The target is the copper resistance protein CopC from Rhodospirillales: MIPRRAMFGAPLLIAGPARAHSELRSSEPANGARLTSPPEMLTLRFNEGVWLTAVTLHDEAGRSVRLPLSRDITPRPIEQLAAPALGTGAWRLEWRAISADGHPVRGTIRFTIAPMP

The starting binder is a nanobody, numbered sequentially along its chain: EVQLVESGGGLVQPGGSLRLSCAASGFTFSENPMSWVRQAPGKGLEWIGTIDVDGATLYNPSLKSLVTISRDNSKNTLYLQMNSLRAEDTATYYCAADDLDIFVEGDDLFDYWGQGTTVTVSS

Modelled complex:
């Protein structure tokens, strides 16, 4: 997917040699998953340790809830969070983190919950 | 209109201390994490730390012993306390914020940035 964010406001030049190279390797639910029941846990697996700073879940109506995160400041490659009660429909999980080299990174996981007919 | 306005920069001697402030308006400050980032002349951006709404704070490990981030949600103000300053701490210091009610995919930037305040550490 090609990033679509345009620079707004007072953008800053990024001139350092470091690149952001933290990325989400996998998740549970997997991106694009179609589930028949709500998950009890949400798992994010990164290629390296990160500081996860925010996770929000958004429903089809645009309502959102922010998930509580551990106050442990140790960067971790795997983050597990208890899932709130999720109804049927399409869900978008937005995550934000700081990579081990200090760059902000963000992404989404999309999944659906649809009981079997 | 979102505004982040840093203040408190200036000239300080090596070994000195300085506290920076960031006044925020135009978004719900108390519901969003806030960050400090700096840029030394001719260098890239360096993240200093991020403080969550309840005060829980993550720091760049290379700076952890030198800085303390705090916030006052009743005043919509973010603070950075810096101690034992060195010439290499000379930089423009920015406050930055994510707005958790909006999402723009796919880059290495926070959603809002201030104009910066300059700290010069020199004899």
């Amino acid at each position: 997917m090609i990033p679509r964010r345009a620079m707004f406001g007072a953008p800053l030049l990024i001139a350092g040699p470091a690149r952001a190279h933290s990325e989400l390797r996998s998740s549970e639910p997997a991106n694009g998953a179609r589930l028949t029941s709500p998950p009890e846990m949400l798992t994010l697996r990164f290629n390296e340790g990160v500081w996860l700073t925010a996770v929000t879940l958004h429903d089809e109506a645009g309502r959102s809830v922010r998930l509580p995160l551990s106050r442990d400041i140790t960067p971790r490659p795997i983050e597990q969070l208890a899932a709130p009660a999720l109804g049927t429909g399409a869900w978008r999980l937005e995550w934000r983190a700081i990579s081990a080299d200090g760059h902000p990174v963000r992404g989404t996981i999309r999944f659906t919950i649809a009981p079997m007919p | 209109e979102v505004q982040l306005v840093e203040s408190g920069g200036g000239l300080v001697q090596p070994g000195g201390s300085l506290r920076l402030s960031c006044a925020a308006s135009g978004f719900t400050f108390s519901e969003n994490p806030m960050s400090w980032v700096r840029q030394a002349p001719g260098k890239g951006l360096e993240w200093i730390g991020t403080i969550d709404v309840d005060g829980a704070t993550l720091y760049n490990p290379s700076l952890k012993s030198l800085v303390t981030i705090s916030r006052d949600n009743s005043k919509n103000t973010l603070y950075l306390q810096m101690n034992s300053l060195r010439a290499e701490d000379t930089a423009t210091y920015y406050c930055a914020a994510d707005d958790l009610d909006i999402f723009v995919e796919g880059d290495d930037l926070f959603d809002y940035w201030g104009q910066g305040t300059t700290v010069t550490v020199s004899s």

The site spans CopC's strands and nearby loops, mixing arginines (R66, R71, R96, R106) with hydrophobic residues (W51, I98, P104). All structures and binding outcomes here are computed, with no experiment behind them. Each mutant is built on the best design so far, the incumbent.

Problem: Binder D54, in CDR2, forms a salt bridge with target R71. Is D54L likely to gain or lose affinity?

Solution: It is predicted to lose affinity. Leucine finds no lasting contact, and the bridge from binder D52 to target R66 also goes. The negative charge probably matters beside this arginine.

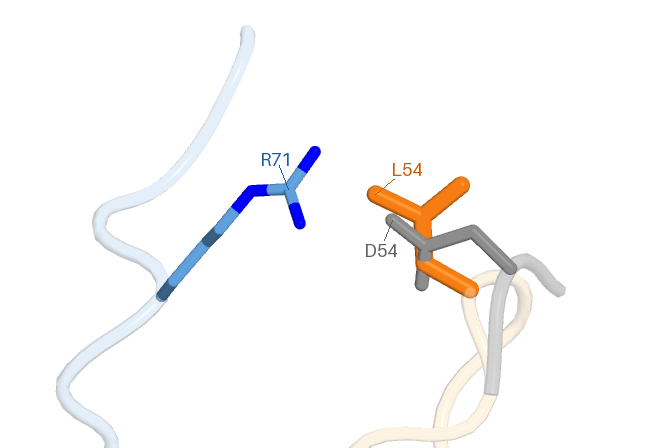
D54L beside target R71, with the old side chain gray, the new one orange and target residues blue. Each close-up shows one of several predicted models, with close polar atoms joined by dashes; a bond that most other predictions lack is treated as absent in the text.

Problem: Binder D99, in CDR3, makes a backbone hydrogen bond to target R96. After D99A, how well does the nanobody bind?

Solution: Far less well, by prediction. The model cannot place the mutant reliably. Alanine retains a backbone, so the aspartate side chain may contribute loop shape or charge.

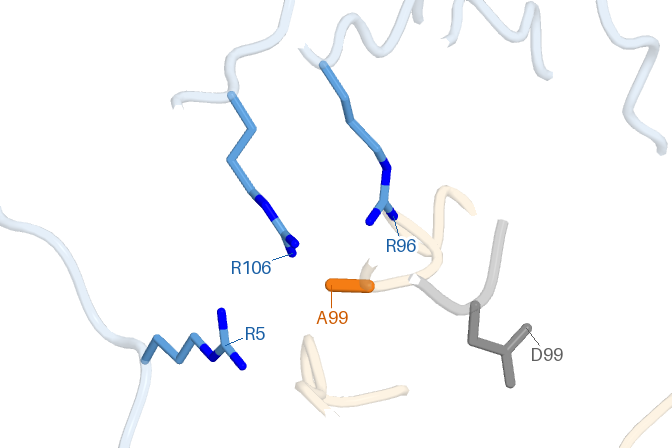
D99A overlaid on the earlier pose, with target R5, R96 and R106.

Problem: Binder D52, in CDR2, pairs with target R66. Is D52Y a poorer binder than the incumbent?

Solution: Yes, it is predicted to be far poorer, with no dependable docking. The aromatic ring may be too bulky here.

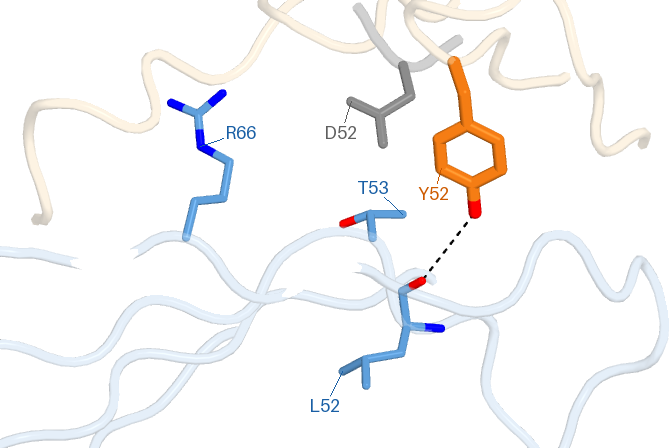
D52Y with target L52, T53 and R66.

Problem: Binder F103, in CDR3, lies against target E94, R106, G107 and T108. Should F103Q raise or lower affinity?

Solution: Predicted affinity rises, making F103Q the incumbent. The pose shifts, glutamine meets target R92 and binder L100 reaches target T56, although two backbone hydrogen bonds go. A polar side chain may suit this charged patch better.

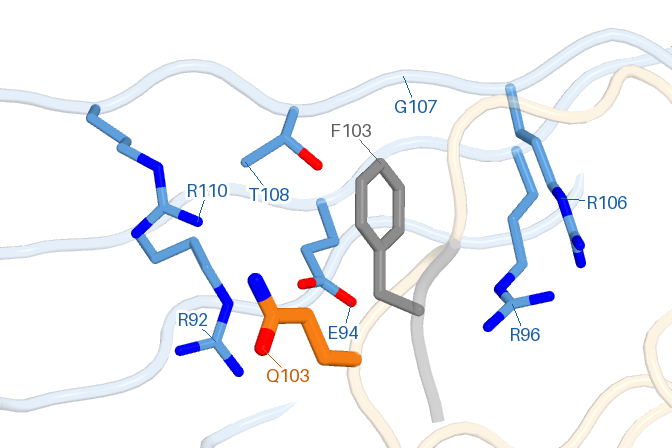
F103Q with target R92, E94, R106 and T108.

Problem: Binder F110, in CDR3, rests on target P104. How does binding fare after F110V?

Solution: It is expected to be far weaker, and no convincing pose emerges. Valine is probably too short to replace the ring's packing against proline.

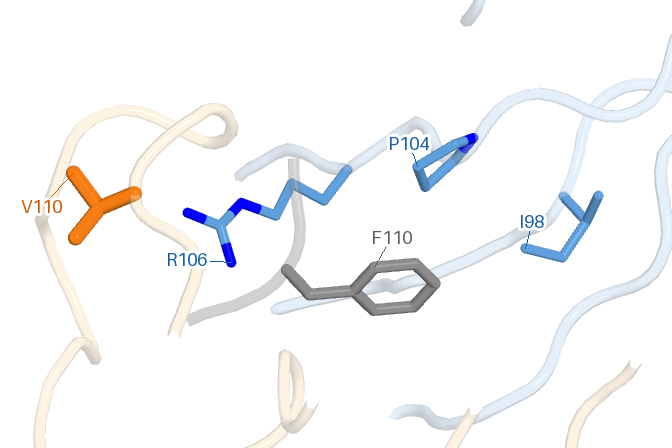
F110V overlaid on the earlier pose, with target I98, P104 and R106.

Problem: F110Y adds a hydroxyl to that same ring beside target P104. Is this a poorer binder?

Solution: Yes, it is modelled as poorer. In a different pose, tyrosine contacts target G102 and H103 and hydrogen-bonds to the glycine's backbone. Accommodating the hydroxyl may cost more than this bond returns.

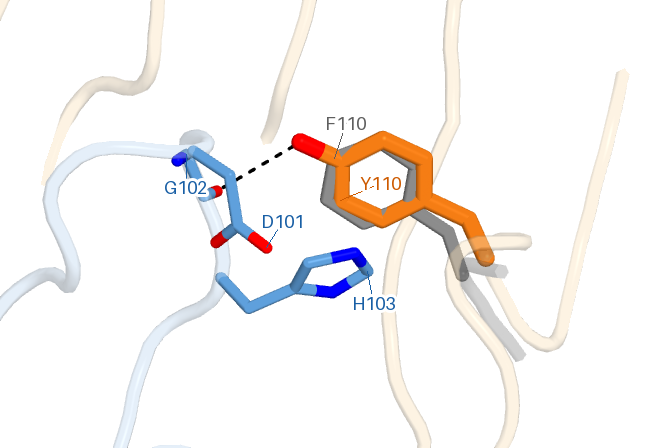
F110Y with target D101, G102 and H103, the old binder overlaid on the new pose.

Problem: Binder D98, in CDR3, packs against target R96 and forms a salt bridge with it. Does D98Y stand to gain or lose affinity?

Solution: A large loss is predicted. Tyrosine settles against target H103 and P104, and the shifted binder loses contacts with target R71 and R96. The salt bridge likely anchors the loop.

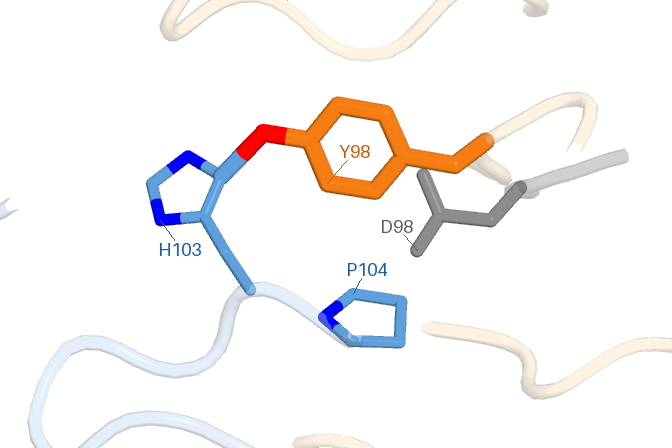
D98Y with target H103 and P104, the old binder overlaid on the new pose.

Problem: Binder L109, in CDR3, makes a backbone hydrogen bond to target R106. How well does L109I bind?

Solution: Far less well, in the model. The bond survives, but the pose shifts and binder L100 leaves target T56. Branching next to the backbone may strain the loop, though the contacts hardly explain so large a drop.

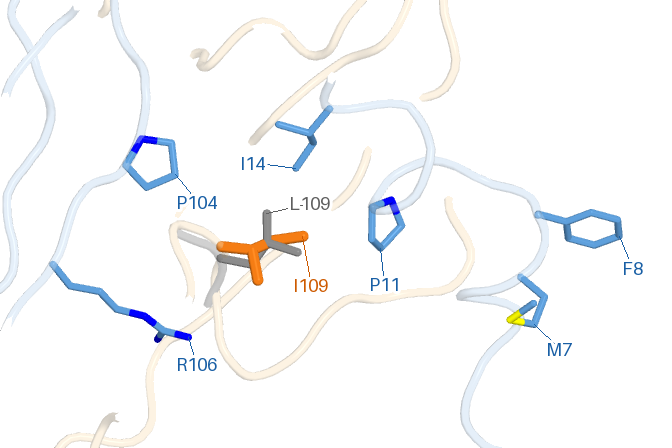
L109I with target F8, I14, P104 and R106.

Problem: Binder D111, in CDR3, forms salt bridges with target R96 and R106. Is D111N poorer than the incumbent?

Solution: Yes, far poorer by prediction, with no reliable placement. Asparagine is nearly the same size, which points to charge as the essential feature.

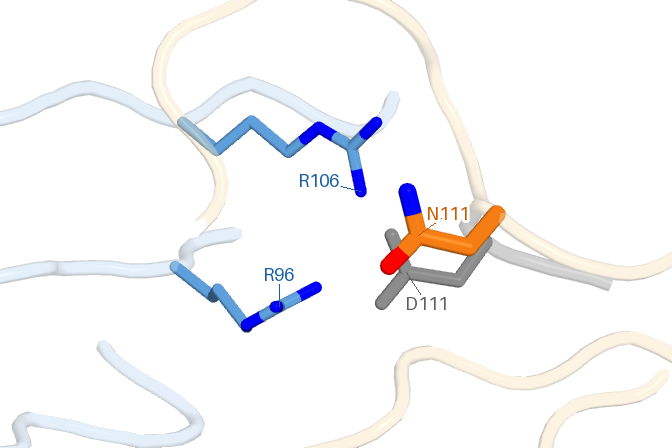
D111N overlaid on the earlier pose, with target R96 and R106.

Problem: L109M puts a flexible chain where the binder's backbone bonds to target R106. Is affinity likely to rise or fall?

Solution: Likely neither: predicted affinity holds, and the incumbent stays. After a pose shift, methionine only grazes target P104 and R106, suggesting that leucine itself is dispensable.

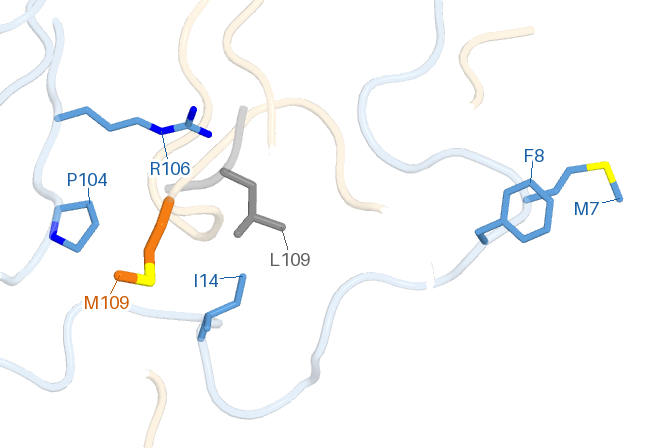
L109M with target F8, I14, P104 and R106.

Problem: Binder V104, in CDR3, touches target E94 and R106, with a backbone hydrogen bond to the former. After V104K, how good is binding?

Solution: It is computed to be far worse. Lysine merely brushes target R106, and new bonds from neighbors in the shifted pose do not compensate. Nearby arginines probably repel the added positive charge.

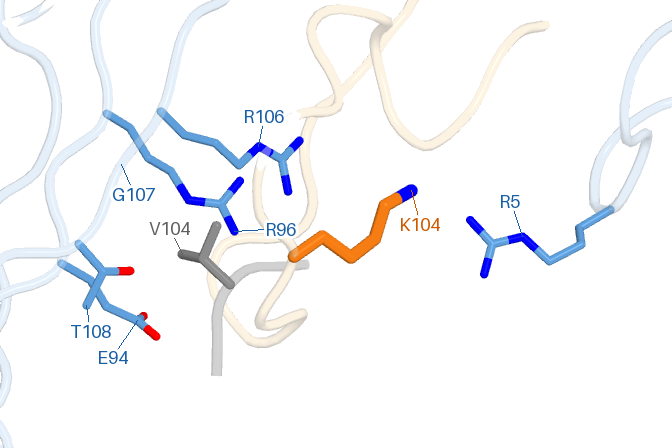
V104K with target E94, R96 and R106.

Problem: L109Y brings a ring to the binder position whose backbone bonds to target R106. Does it make a poorer binder?

Solution: No, an equivalent one is predicted, so leucine stays. The pose shifts and tyrosine leans on target P104. Bulk seems tolerated, which supports branching as isoleucine's problem.

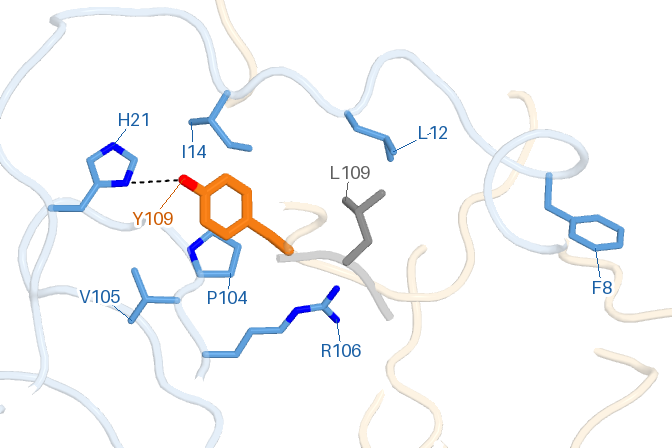
L109Y with target P104, V105 and R106.

Problem: Binder L100, in CDR3, nestles among target A54, T56, R66 and R96. Is L100D likely to gain or lose affinity?

Solution: It is predicted to lose heavily, leaving no trustworthy pose. Despite its arginines, this spot appears to need nonpolar packing that aspartate cannot supply.

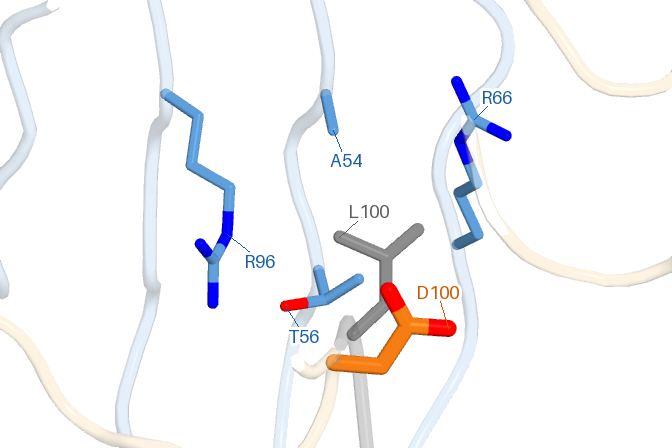
L100D overlaid on the earlier pose, with target A54, T56, R66 and R96.

Problem: Binder D52 now forms salt bridges with both target R66 and R71. How well does D52L bind?

Solution: Better, by prediction, so the incumbent becomes D52L/F103Q. Leucine sits against target T53, and the shifted pose brings framework Y94 and W113 onto target P11 and A10. Moderate hydrophobic bulk apparently outweighs the bridges, fitting where tyrosine may not.

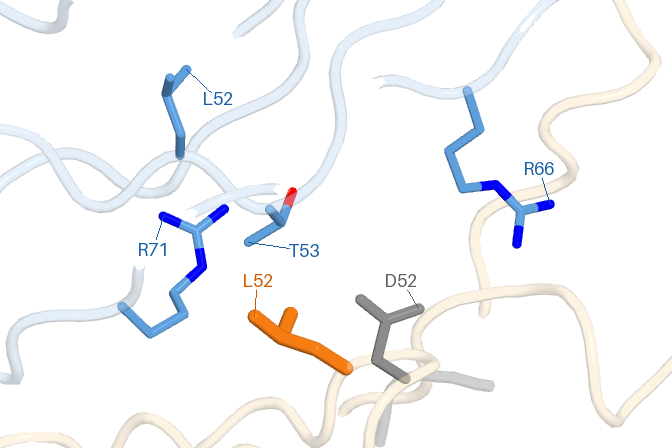
D52L with target L52, T53, R66 and R71.

Problem: Binder I102, in CDR3, makes a backbone hydrogen bond to target R96 in this incumbent. Is I102Y a poorer binder?

Solution: Yes, it is expected to be poorer. Tyrosine keeps the bond and reaches target P3, but binder L100 loses its packing with target R96, and binder V104 its bond to target E94. The ring may displace its neighbors.

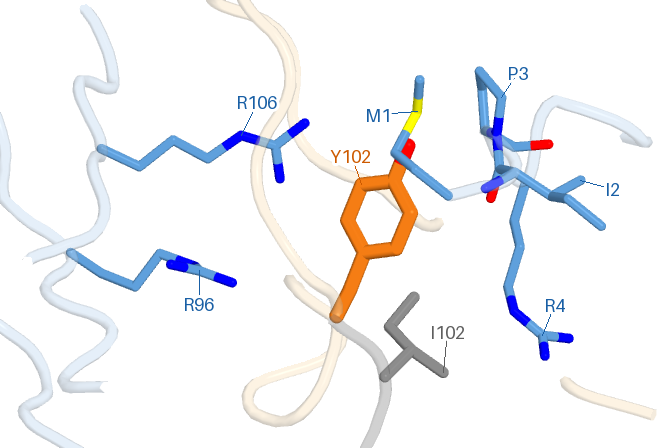
I102Y with target P3, R4 and R96.

Problem: Binder Y112, at the end of CDR3, touches target R5 and A6. Should Y112I gain or lose affinity?

Solution: A loss is predicted. Isoleucine has no steady partner, and the bridge from binder D111 to target R96 disappears. The ring may help brace this end of the loop.

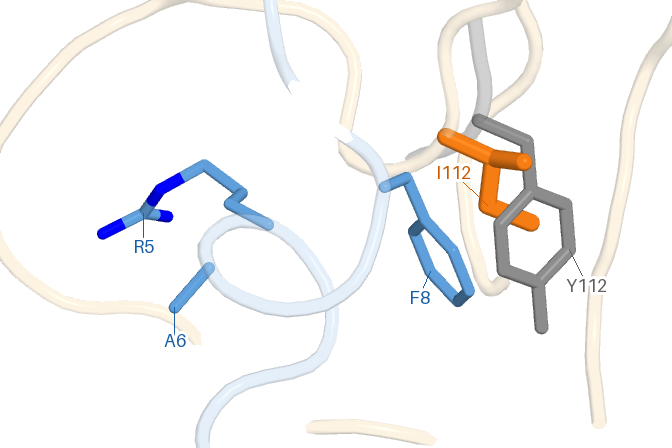
Y112I with target R5, A6 and F8.

Problem: Binder A56, in CDR2, rests against target R71. After A56N, how well does the nanobody bind?

Solution: Better, according to the model, and the replacement joins the incumbent. Asparagine keeps the packing and adds a hydrogen bond to that arginine's backbone, the likely source of the gain.

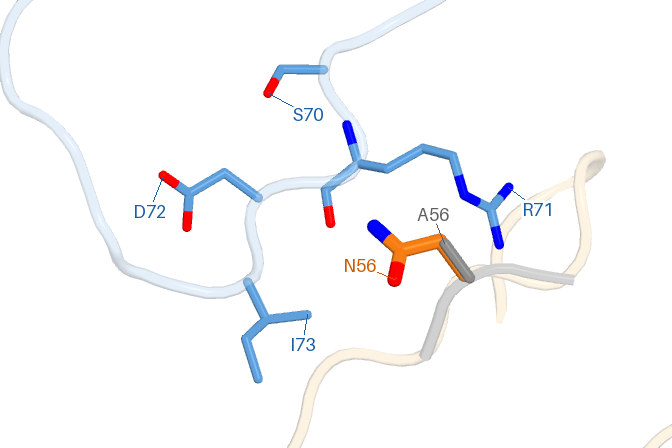
A56N with target S70, R71, D72 and I73.

Problem: N56S shortens the binder side chain that now touches and bonds to target R71. Is the mutant poorer than the incumbent?

Solution: Yes, it is predicted to be poorer. Serine makes no persistent contact, probably because its hydroxyl cannot reach as far as the amide.

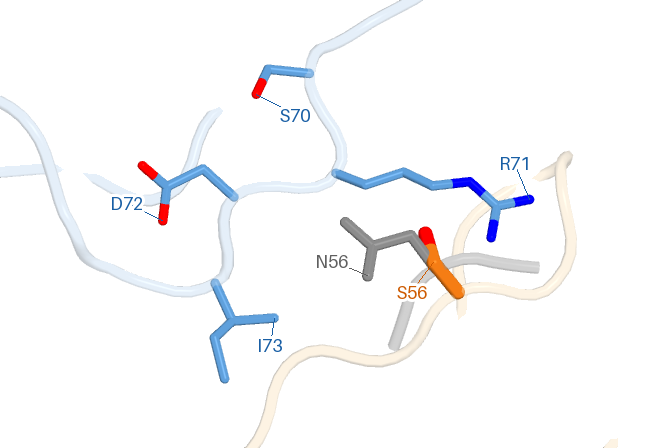
N56S with target S70, R71, D72 and I73.

Problem: Binder D99 still makes its backbone hydrogen bond to target R96. Is D99Y likely to gain or lose affinity?

Solution: Predicted affinity falls sharply. Tyrosine only skims target R66 and R96, while binder L100 loses target A54, T56 and R66. As with alanine, removing the aspartate may unsettle the loop.

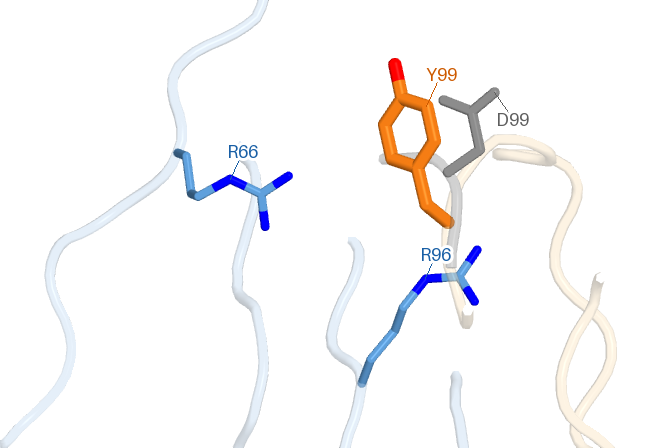
D99Y with target R66 and R96.

The best design, D52L/A56N/F103Q, is predicted to bind far better than the start: EVQLVESGGGLVQPGGSLRLSCAASGFTFSENPMSWVRQAPGKGLEWIGTILVDGNTLYNPSLKSLVTISRDNSKNTLYLQMNSLRAEDTATYYCAADDLDIQVEGDDLFDYWGQGTTVTVSS

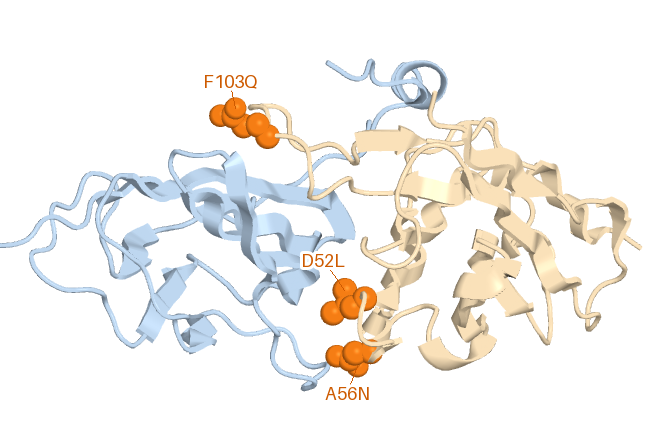
The final complex, with CopC pale blue, the nanobody pale orange and side chains that differ from the start as orange spheres.

The predictions favor a binder that meets CopC's arginines with well-placed aspartates: D54 for target R71, D98 for target R96, and D111 for target R96 and R106, with D99 perhaps supporting the loop. They also favor nonpolar packing, with binder L100 against target A54 and T56, and F110 against target I98 and P104. Framework W47 and CDR2 L58 cover target W51, though neither is varied here.

Around that core, the preferred binder residues are leucine at 52, asparagine at 56 and glutamine at 103, with I102, V104 and Y112 retained. Position 109 accepts leucine, methionine or tyrosine, but not isoleucine. The predictions argue against removing the key aspartates, placing tyrosine at 52 or 102, shrinking or hydroxylating F110, and introducing lysine at 104 or aspartate at 100. Even on this arginine-rich surface, negative charge appears to help only in particular places.